The binder covers a stretch of exposed strands, helices and loops on a prolyl 4-hydroxylase alpha subunit Fe(2+) 2OG dioxygenase domain-containing protein from the PVC group. The surface mixes hydrophobic patches with polar and positively charged side chains.

Target sequence: MNLANLGIFGELEELVQDEELRQLVRRCTTASQRAGQKMRDGFESSDDAKYAVSEAALNGILHRGDDISDIRTNTNISNCLVFHTKNLQGTVIDQEVVDLRNEIDEIVKERAKELFDVPLDAIGVSGHFWYPPGGYMGWHTNLRKPGWRLYINVAEEKDRSFFRYRDPMTGEILTCDDELWNCRVFQIRQDLPFWHCVYSETNRHSFGYRIDKPLES

Starting 69-residue minibinder: MEKFKIKNVIVDEDGTIYVILRSDSGQFYIVEVDSFDEVEEVLKNPPPNLRPFDDRDKDYIADIFDEME

Structure prediction before any mutation:
């Protein structure tokens, strides 16, 4: 894969062909759901989720001119469990999840090093999201933290979740339905806001990485 | 006794767990717990002085989300 041809958003085939990685990721998502089982029934399923990721909702945000998509301005913007740790320690969460995350991160960082042609220390771990059924992440840009992003997405059921974005060059809204196993890459640029969102009717997980590489015009 | 649902659970960099709760009246609260088992306990027996989720909490959580999907 050639990054120069990728543009602002693309799907990678190289990582989804790695069976060892796939097995580790599936074990990790299973362990994560087991660890969170007691609180799963406590999650609110938002009836507003479909509107929150709709074109109409984005148009409303753009009309106002504010970054209304983040949690500071809209408390209905997300409905998910977040494992936001860059370097997990196993003292307060499930040790199996921590161990599996460390193995996954090691493999992905080595692959990303080759794919992006950067030093290993230019690659950071962003985190891990678990979207239970009805979970979502509303329209946002990540604009305050520019850089390349790589996400591995795992879903329990094909075509029951999606990543959706607005093409900043054309204004077109594009829906990327999830397979069981996907890898997506995109640029967060301060000069070219990349509006995107996530919706899931099934259990969906994502594992995120940030790559410190010069952004491409 | 007011009932609560989970809006978000966030495991921070140091392993601290934040739980954002929504009450039956629509108000949001935030609580820090030491384990996932404590989340269930909070739902069953909510502390009497749950802290309202405010703008500073929103700013902090938004910074976390700006690094992720």
């Amino acid at each position: 894969m050639n990054l120069a041809n990728l543009g602002i958003f693309g799907e990678l085939e190289e990582l989804v062909q790695d069976e060892e990685l796939r097995q580790l990721v599936r074990r990790c998502t299973t362990a994560s759901q087991r660890a969170g089982q007691k609180m799963r029934d406590g999650f609110e399923s938002s009836d507003d989720a479909k509107y929150a990721v709709s074109e109409a909702a984005l148009n409303g945000i753009l009309h106002r001119g504010d970054d209304i998509s983040d949690i500071r301005t809209n408390t209905n913007i997300s409905n998910c469990l977040v494992f936001h740790t860059k370097n997990l320690q196993g003292t307060v969460i499930d040790q199996e999840v921590v161990d599996l995350r460390n193995e996954i991160d090691e493999i992905v960082k080595e692959r990303a090093k080759e794919l992006f042609d950067v030093p290993l220390d230019a690659i950071g771990v962003s985190g891990h999201f678990w979207y239970p059924p009805g979970g979502y992440m509303g329209w946002h840009t990540n604009l305050r933290k520019p850089g390349w992003r790589l996400y591995i997405n795992v879903a329990e059921e094909k075509d029951r979740s999606f990543f959706r974005y607005r093409d900043p060059m054309t204004g077109e809204i594009l829906t990327c339905d999830d397979e069981l196993w996907n890898c997506r890459v995109f640029q967060i640029r301060q000069d070219l806001p990349f509006w995107h969102c996530v919706y899931s009717e099934t259990n969906r997980h994502s594992f995120g990485y940030r790559i410190d590489k010069p952004l491409e015009s | 006794m007011e009932k609560f649902k989970i809006k978000n659970v966030i495991v921070d960099e140091d392993g601290t767990i934040y739980v954002i709760l929504r009450s039956d009246s629509g108000q949001f609260y935030i609580v820090e717990v030491d384990s996932f088992d404590e989340v269930e306990e909070v739902l069953k027996n909510p502390p009497p002085n749950l802290r309202p989720f405010d703008d500073r909490d929103k700013d902090y959580i938004a910074d976390i989300f700006d690094e992720m999907e």

All structures and outcomes here come from prediction, not experiment. Each mutant is built on the baseline, the best design so far. Mutated residues belong to the binder, and the residues they touch belong to the target.

## Mutant 1

This combines p.Asp12Thr, p.Phe36Tyr, p.Leu43Ala and p.Phe65Gln. Asp12 and Leu43 graze the target, Phe36 rests on Met39 and Phe83, and helical Phe65 contacts Val82, Phe129 and Met137. Flag on this set: possible large loss of predicted affinity. Tyr36 still packs, but Gln65 trades its hydrophobic contacts for a hydrogen bond to Asn76, probably a poor exchange.

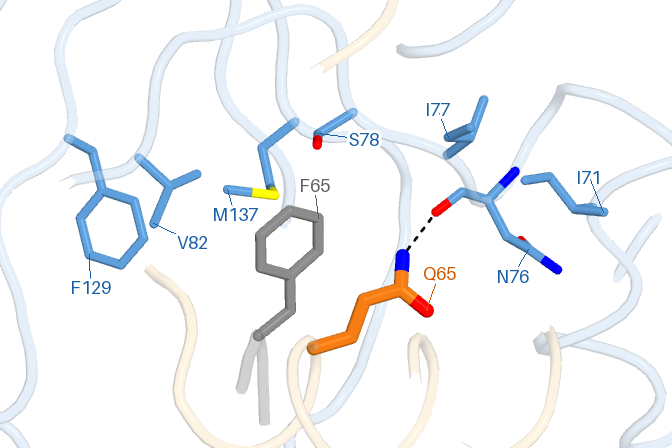
Mutation p.Phe65Gln near target Val82, Phe129 and Met137, with the old side chain gray, the new orange and target residues blue. Only one of the repeated predictions is pictured each time, with dashes for its possible hydrogen bonds; the discussion ignores those that don't recur across predictions.

## Mutant 2

Next come p.Val11Ile, p.Val39Pro and p.Asp63Leu. Val11 pairs its backbone with the target strand at Val82 and His84, Val39 touches Met39, and Asp63 salt-bridges Arg144. Against the baseline, predicted binding is far inferior. No reliable pose emerges; proline may disrupt the first helix, and leucine cannot form the salt bridge.

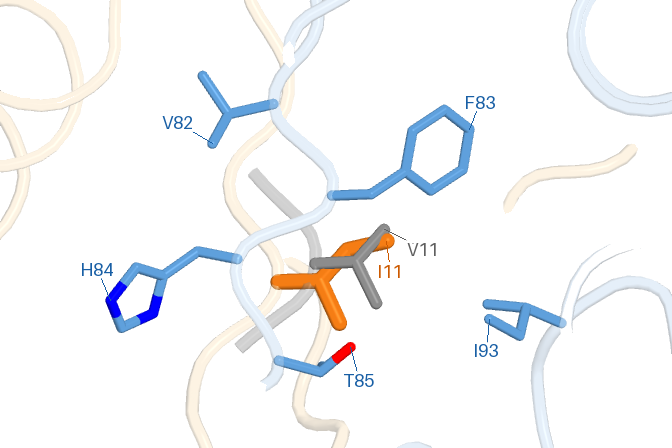
Mutation p.Val11Ile overlaid on the earlier pose, near target Val82, Phe83 and His84.

## Mutant 3

Both p.Phe36Ala and p.Glu40Met fall in the first helix, where Phe36 contacts Ala35, Met39 and Phe83, and Glu40 touches Lys38. Afterwards, the binder is predicted to hold on more loosely. Ala36 reaches only Met39, and Met40 turns to Asp41 and Gly42. Alanine probably underfills the hydrophobic patch.

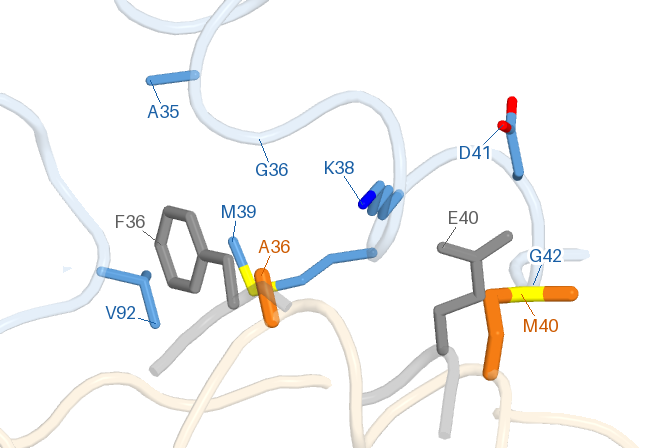
Mutations p.Phe36Ala and p.Glu40Met near target Ala35, Lys38 and Met39.

## Mutant 4

Here p.Phe36Leu joins p.Asp66Pro and p.Glu69Arg. Phe36 sits on Met39 and Phe83, Asp66 salt-bridges Arg144, and terminal Glu69 bonds with Tyr131, Asn153 and Arg204. Taken together, they hurt predicted binding badly. The model cannot place the binder confidently, perhaps because of a helical proline or the reversed terminal charge.

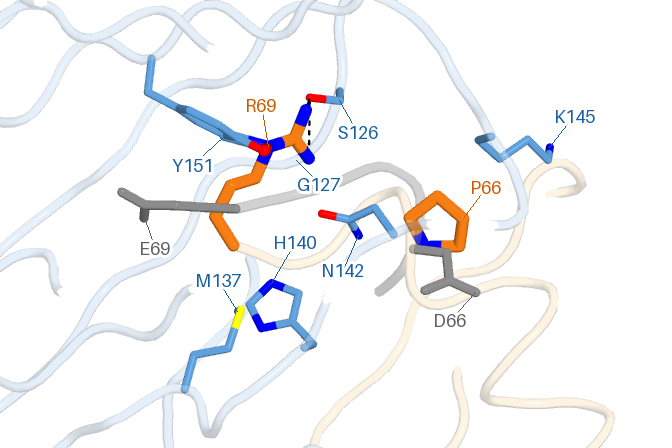
Mutations p.Glu69Arg and p.Asp66Pro near target His140, Asn142 and Tyr151.

## Mutant 5

Mutations p.Ile6Val, p.Ile10Phe and p.Arg22Asp alter the binder's strands. Ile6 lies against Met39, Gly42 and Phe43, Ile10 touches Val82, and Arg22 salt-bridges Glu44. As a result, much predicted affinity is lost. The placement is uncertain, but Asp22 could repel target Glu44.

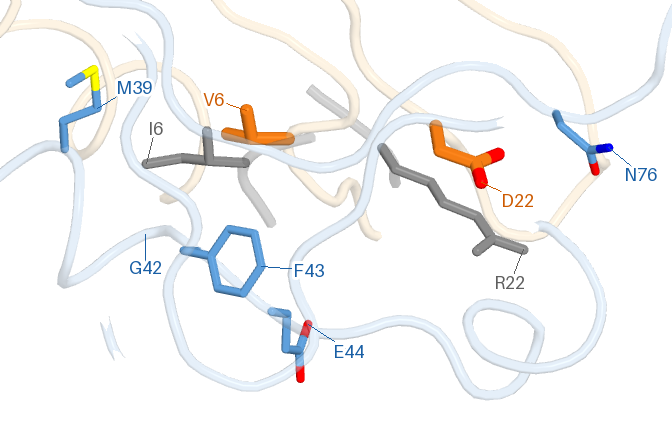
Mutations p.Ile6Val and p.Arg22Asp near target Met39, Phe43 and Glu44.

## Mutant 6

This carries p.Lys7Ile, p.Asp59Ile and p.Glu69Ser. Lys7 hydrogen-bonds to Tyr136, Asp59 pairs with Arg72, and Glu69 with Arg204. The model says the interface weakens sharply. Ile7 only brushes the target, Ile59 makes no stable contact, and Ser69 bonds to His140 and Asn142 without a salt bridge. Losing these polar anchors may be the cost.

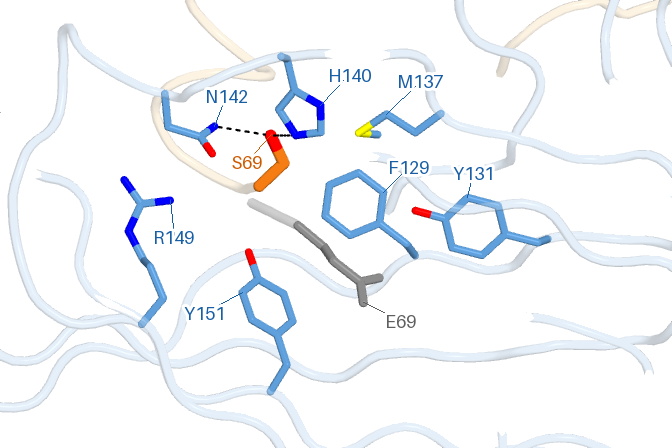
Mutation p.Glu69Ser near target Phe129, His140 and Asn142.

## Mutant 7

Now p.Asp59Ile accompanies p.Ile17Val and p.Asp66Met. Ile17 skims Val92, while Asp59 and Asp66 salt-bridge Arg72 and Arg144, respectively. Flag on this trio: possible gain in predicted affinity. Ile59 lies against Arg72 and Met66 against Ile68 and Arg144, while binder Phe36 gains backbone bonding to Val92. Packing on arginine's nonpolar stem may substitute for charge pairing. All three mutations enter the baseline.

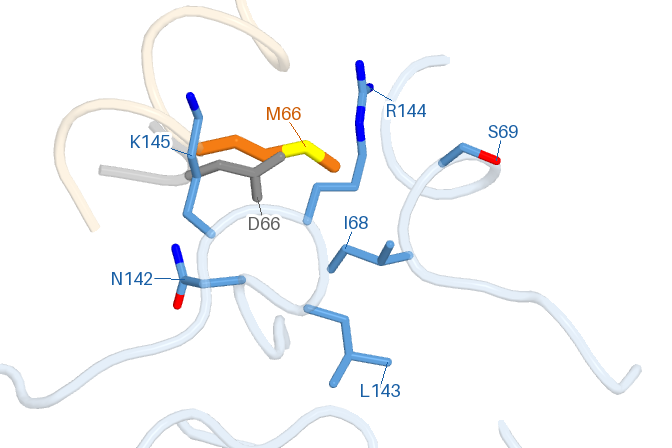
Mutation p.Asp66Met near target Ile68, Asn142 and Arg144.

## Mutant 8

The mutations are p.Glu13Arg, p.Phe36Leu, p.Lys58Ser and p.Ala62Tyr. Glu13 salt-bridges Lys86, Phe36 contacts Met39, Phe83 and Ile93, Lys58 touches Thr73, and Ala62 touches Arg72. Set against the baseline, predicted binding is superior. Leu36 keeps its partners, Ser58 bonds to the Arg72 backbone, and Tyr62 spans Ile71, Arg72 and His140. These additions may outweigh placing Arg13 near positive Lys86 and Arg210. All four carry forward.

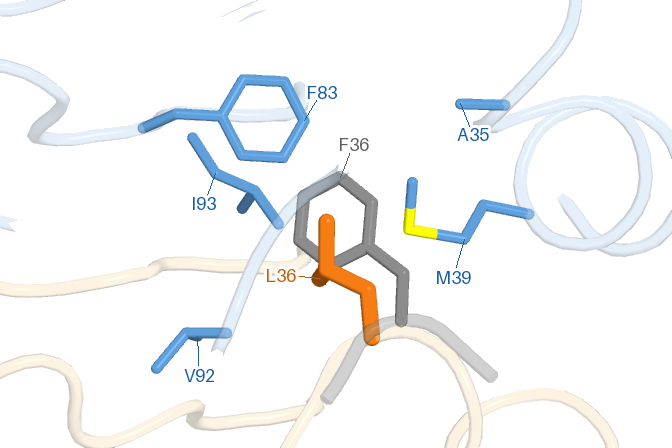
Mutation p.Phe36Leu near target Met39, Phe83 and Ile93.

## Mutant 9

This pairs p.Tyr62Phe with p.Met68Lys. Tyr62 contacts Ile71, Arg72 and His140, while Met68 nestles among Val82, Phe83 and Phe129. After these changes, the predicted hold is much looser. No convincing complex forms. Burying lysine's charge is a likely problem, though the missing tyrosine hydroxyl may contribute.

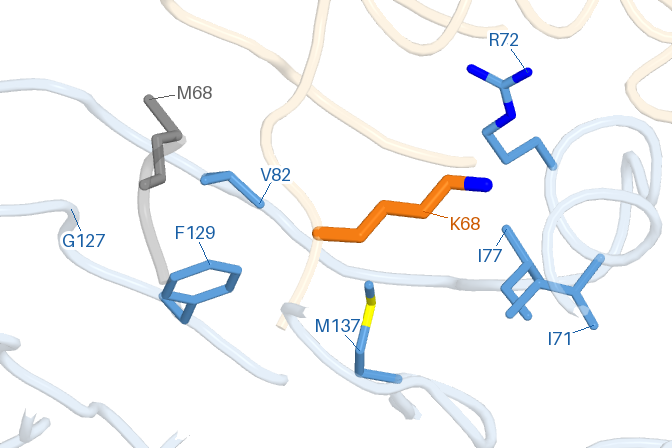
Mutation p.Met68Lys overlaid on the earlier pose, near target Val82, Gly127 and Phe129.

## Mutant 10

Consider p.Ser35Ala, p.Asp55Tyr, p.Asp63Gly and p.Glu69Ala. Ser35 grazes Val92, Asp55 touches Thr73, Asp63 salt-bridges Arg72 and Arg144, and Glu69 now hydrogen-bonds to His140, Asn142 and His196. The set greatly harms predicted binding. There is no dependable pose, plausibly because both acidic anchors, Asp63 and Glu69, are gone.

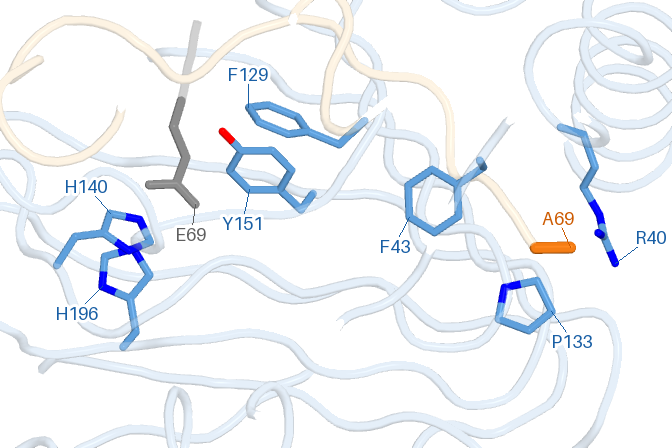
Mutation p.Glu69Ala overlaid on the earlier pose, near target Phe129, His140 and His196.

## Mutant 11

This brings p.Val11Tyr, p.Arg13Asn, p.Ser35Val and p.Ile59Glu. Val11 pairs with the target strand, Arg13 touches His84, Ser35 skims Val92, and Ile59 lies on Arg72 and Thr73. Predicted affinity falls steeply as a result. Asn13 bonds to His84, but Tyr11 loses the strand pairing and Glu59 finds no steady partner. Tyrosine may be too bulky to let the backbones meet.

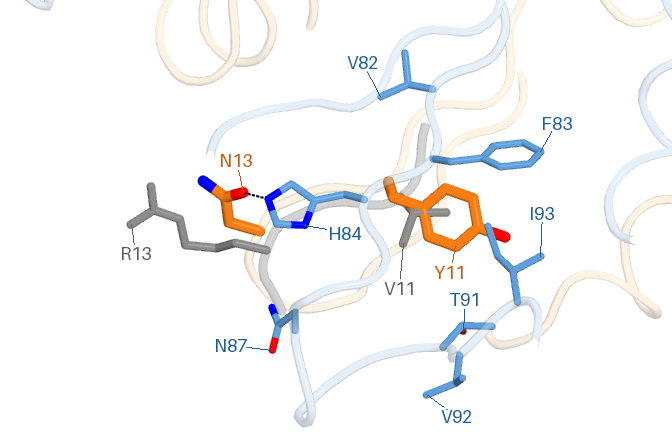
Mutations p.Val11Tyr and p.Arg13Asn near target Val82, His84 and Asn87.

## Mutant 12

Mutations p.Asp55Lys and p.Met68Leu lie in the second helix. Asp55 touches Thr73, and Met68 contacts Val82, His84 and Phe129. The model says the interface strengthens. Both replacements keep those partners, while binder Ser58 and Phe65 add contacts with Thr75 and Cys80, respectively. Less flexible leucine may seat the helix better, though its effect is not isolated. Both join the baseline.

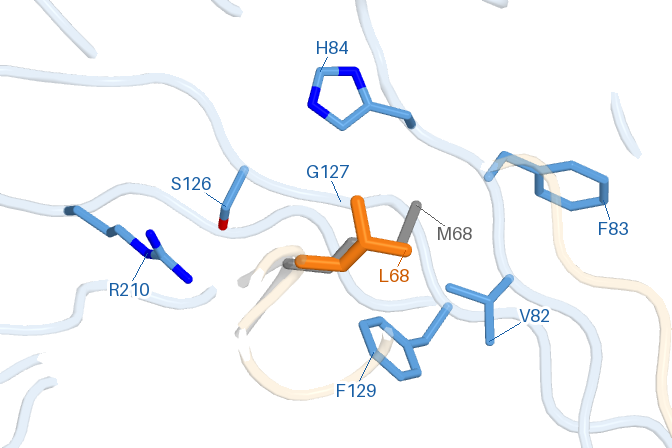
Mutation p.Met68Leu near target Val82, His84 and Phe129.

## Mutant 13

Next are p.Ile6Leu, p.Lys7Arg, p.Leu68Ile and p.Glu69Arg. Ile6 bonds to the Gly42 and Glu44 backbones, Lys7 to those of Thr75 and Ser78, Leu68 rests on Phe129, and Glu69 engages His140 and His196. Flag on this group: possible major loss of predicted affinity. The binder shifts: Leu6 loses its backbone bonds, Ile68 moves to Arg144, and Arg69 merely brushes His84. The terminal site probably cannot accommodate arginine.

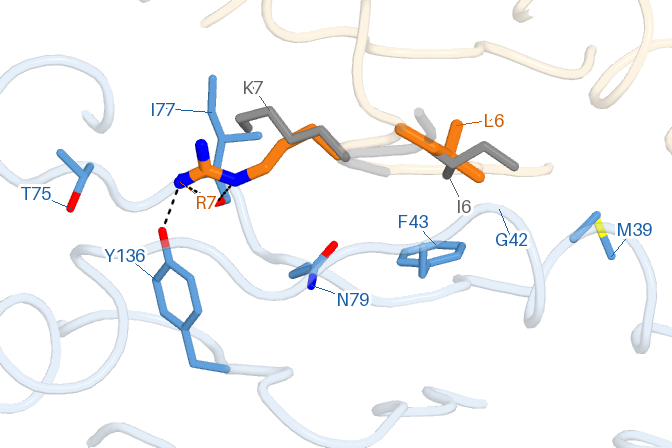
Mutations p.Lys7Arg and p.Ile6Leu near target Gly42, Thr75 and Tyr136.

## Mutant 14

This combines p.Lys5Gln, p.Arg13Lys and p.Leu36Gln. Lys5 touches Glu44, Arg13 touches His84, and Leu36 contacts Met39, Phe83 and Ile93. Compared with the baseline, predicted binding is greatly inferior. The model settles on no clear pose; polar glutamine likely suits the hydrophobic patch poorly.

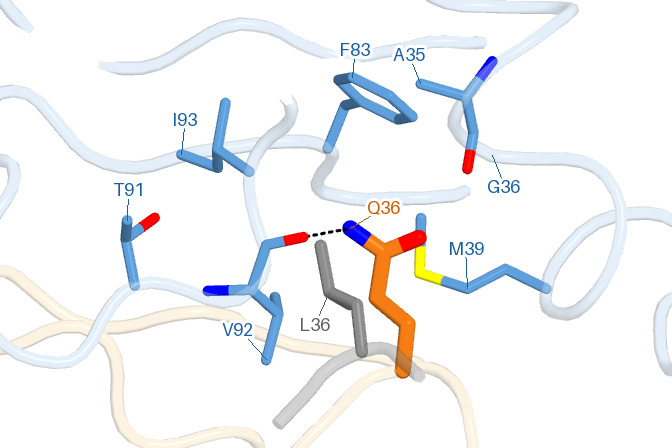
Mutation p.Leu36Gln near target Met39, Phe83 and Ile93.

## Mutant 15

Here p.Ile6Val comes with p.Lys55Arg. Ile6 covers Met39, Gly42 and Phe43, and Lys55 touches Thr73. Afterwards, the binder is expected to grip far more loosely. Arg55 retains Thr73 and Val6 keeps its backbone bonds, but Val6 packs only against Gly42. Valine may be too short to reach Met39, although binder Ser58 and Tyr62 also lose contacts.

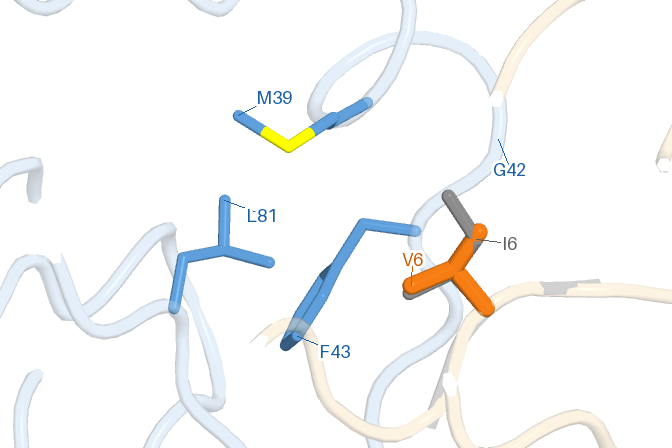
Mutation p.Ile6Val near target Met39, Gly42 and Phe43.

## Mutant 16

Take p.Asp12Leu, p.Asp54Ser and p.Glu69Thr. The Asp12 backbone bonds to Asn87, Asp54 grazes Thr75, and Glu69 bonds to His140, Asn142 and His196. Together they hurt predicted binding. Leu12 loses its bond, and Thr69 keeps Asn142 but neither histidine, probably for lack of glutamate's reach and charge.

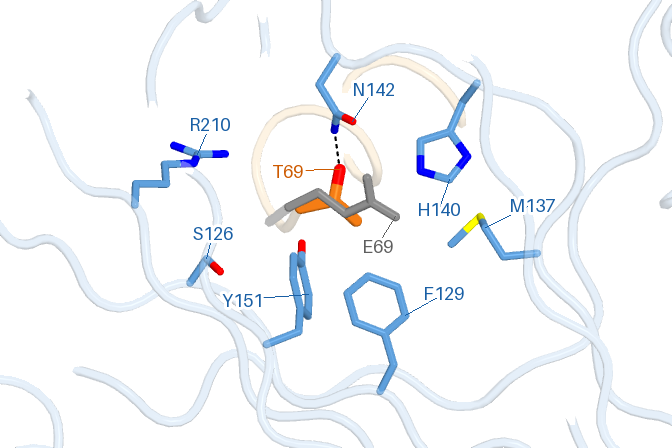
Mutation p.Glu69Thr near target Phe129, His140 and Asn142.

## Mutant 17

This carries p.Ile6Leu, p.Glu40Met, p.Ile59Arg and p.Phe65Leu. Ile6 contacts Met39, Glu40 touches Lys38, Ile59 lies on Arg72 and Thr73, and Phe65 on Val82, Phe129 and Met137. As a result, predicted affinity is neither gained nor lost. The replacements keep all those partners, suggesting that enough nonpolar bulk remains. The baseline stays.

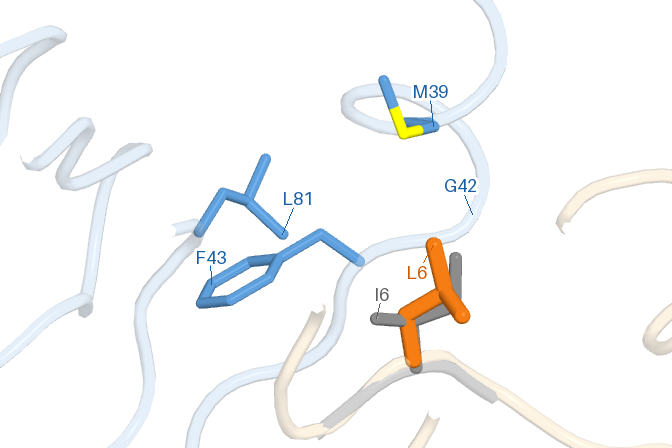
Mutation p.Ile6Leu near target Met39, Gly42 and Phe43.

## The resulting design

The best design is mutant 12, which includes the mutations from mutants 7 and 8. Its modelled interface is confident, and its predicted binding is far better than the starting design's.

Final sequence: MEKFKIKNVIVDRDGTVYVILRSDSGQFYIVEVDSLDEVEEVLKNPPPNLRPFDKRDSIYIYDIFMELE

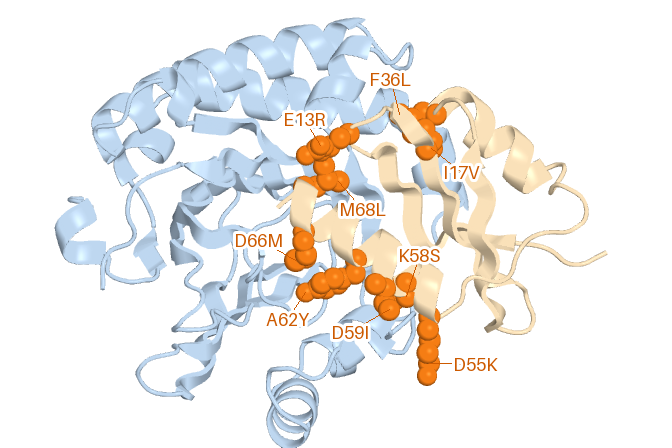
The final complex, with the target pale blue, the binder pale orange and side chains that differ from the start as orange spheres.

## What this target wants

Mutations were always tested in groups, so individual preferences are inferences. The predictions favor a binder strand paired with target Val82 and His84, with compact valines at binder positions 9 and 11. Binder positions 6 and 36 want sizeable hydrophobic side chains beside target Met39: isoleucine or leucine at 6, and leucine or phenylalanine at 36.

On the binder's second helix, the predictions favor phenylalanine or leucine at 65 and leucine at 68, covering target Val82 and Phe129. Ser58, Ile59 and Tyr62 suit the surface around target Arg72, and Met66 can replace an acid. Binder Arg22 and Asp63 supply salt bridges, while Glu69 anchors the tail at target His140 and His196; every mutant replacing it fares worse.

The predictions argue against helical prolines, valine at binder position 6, a bulky ring at 11, and polar or charged side chains at 36, 65 and 68.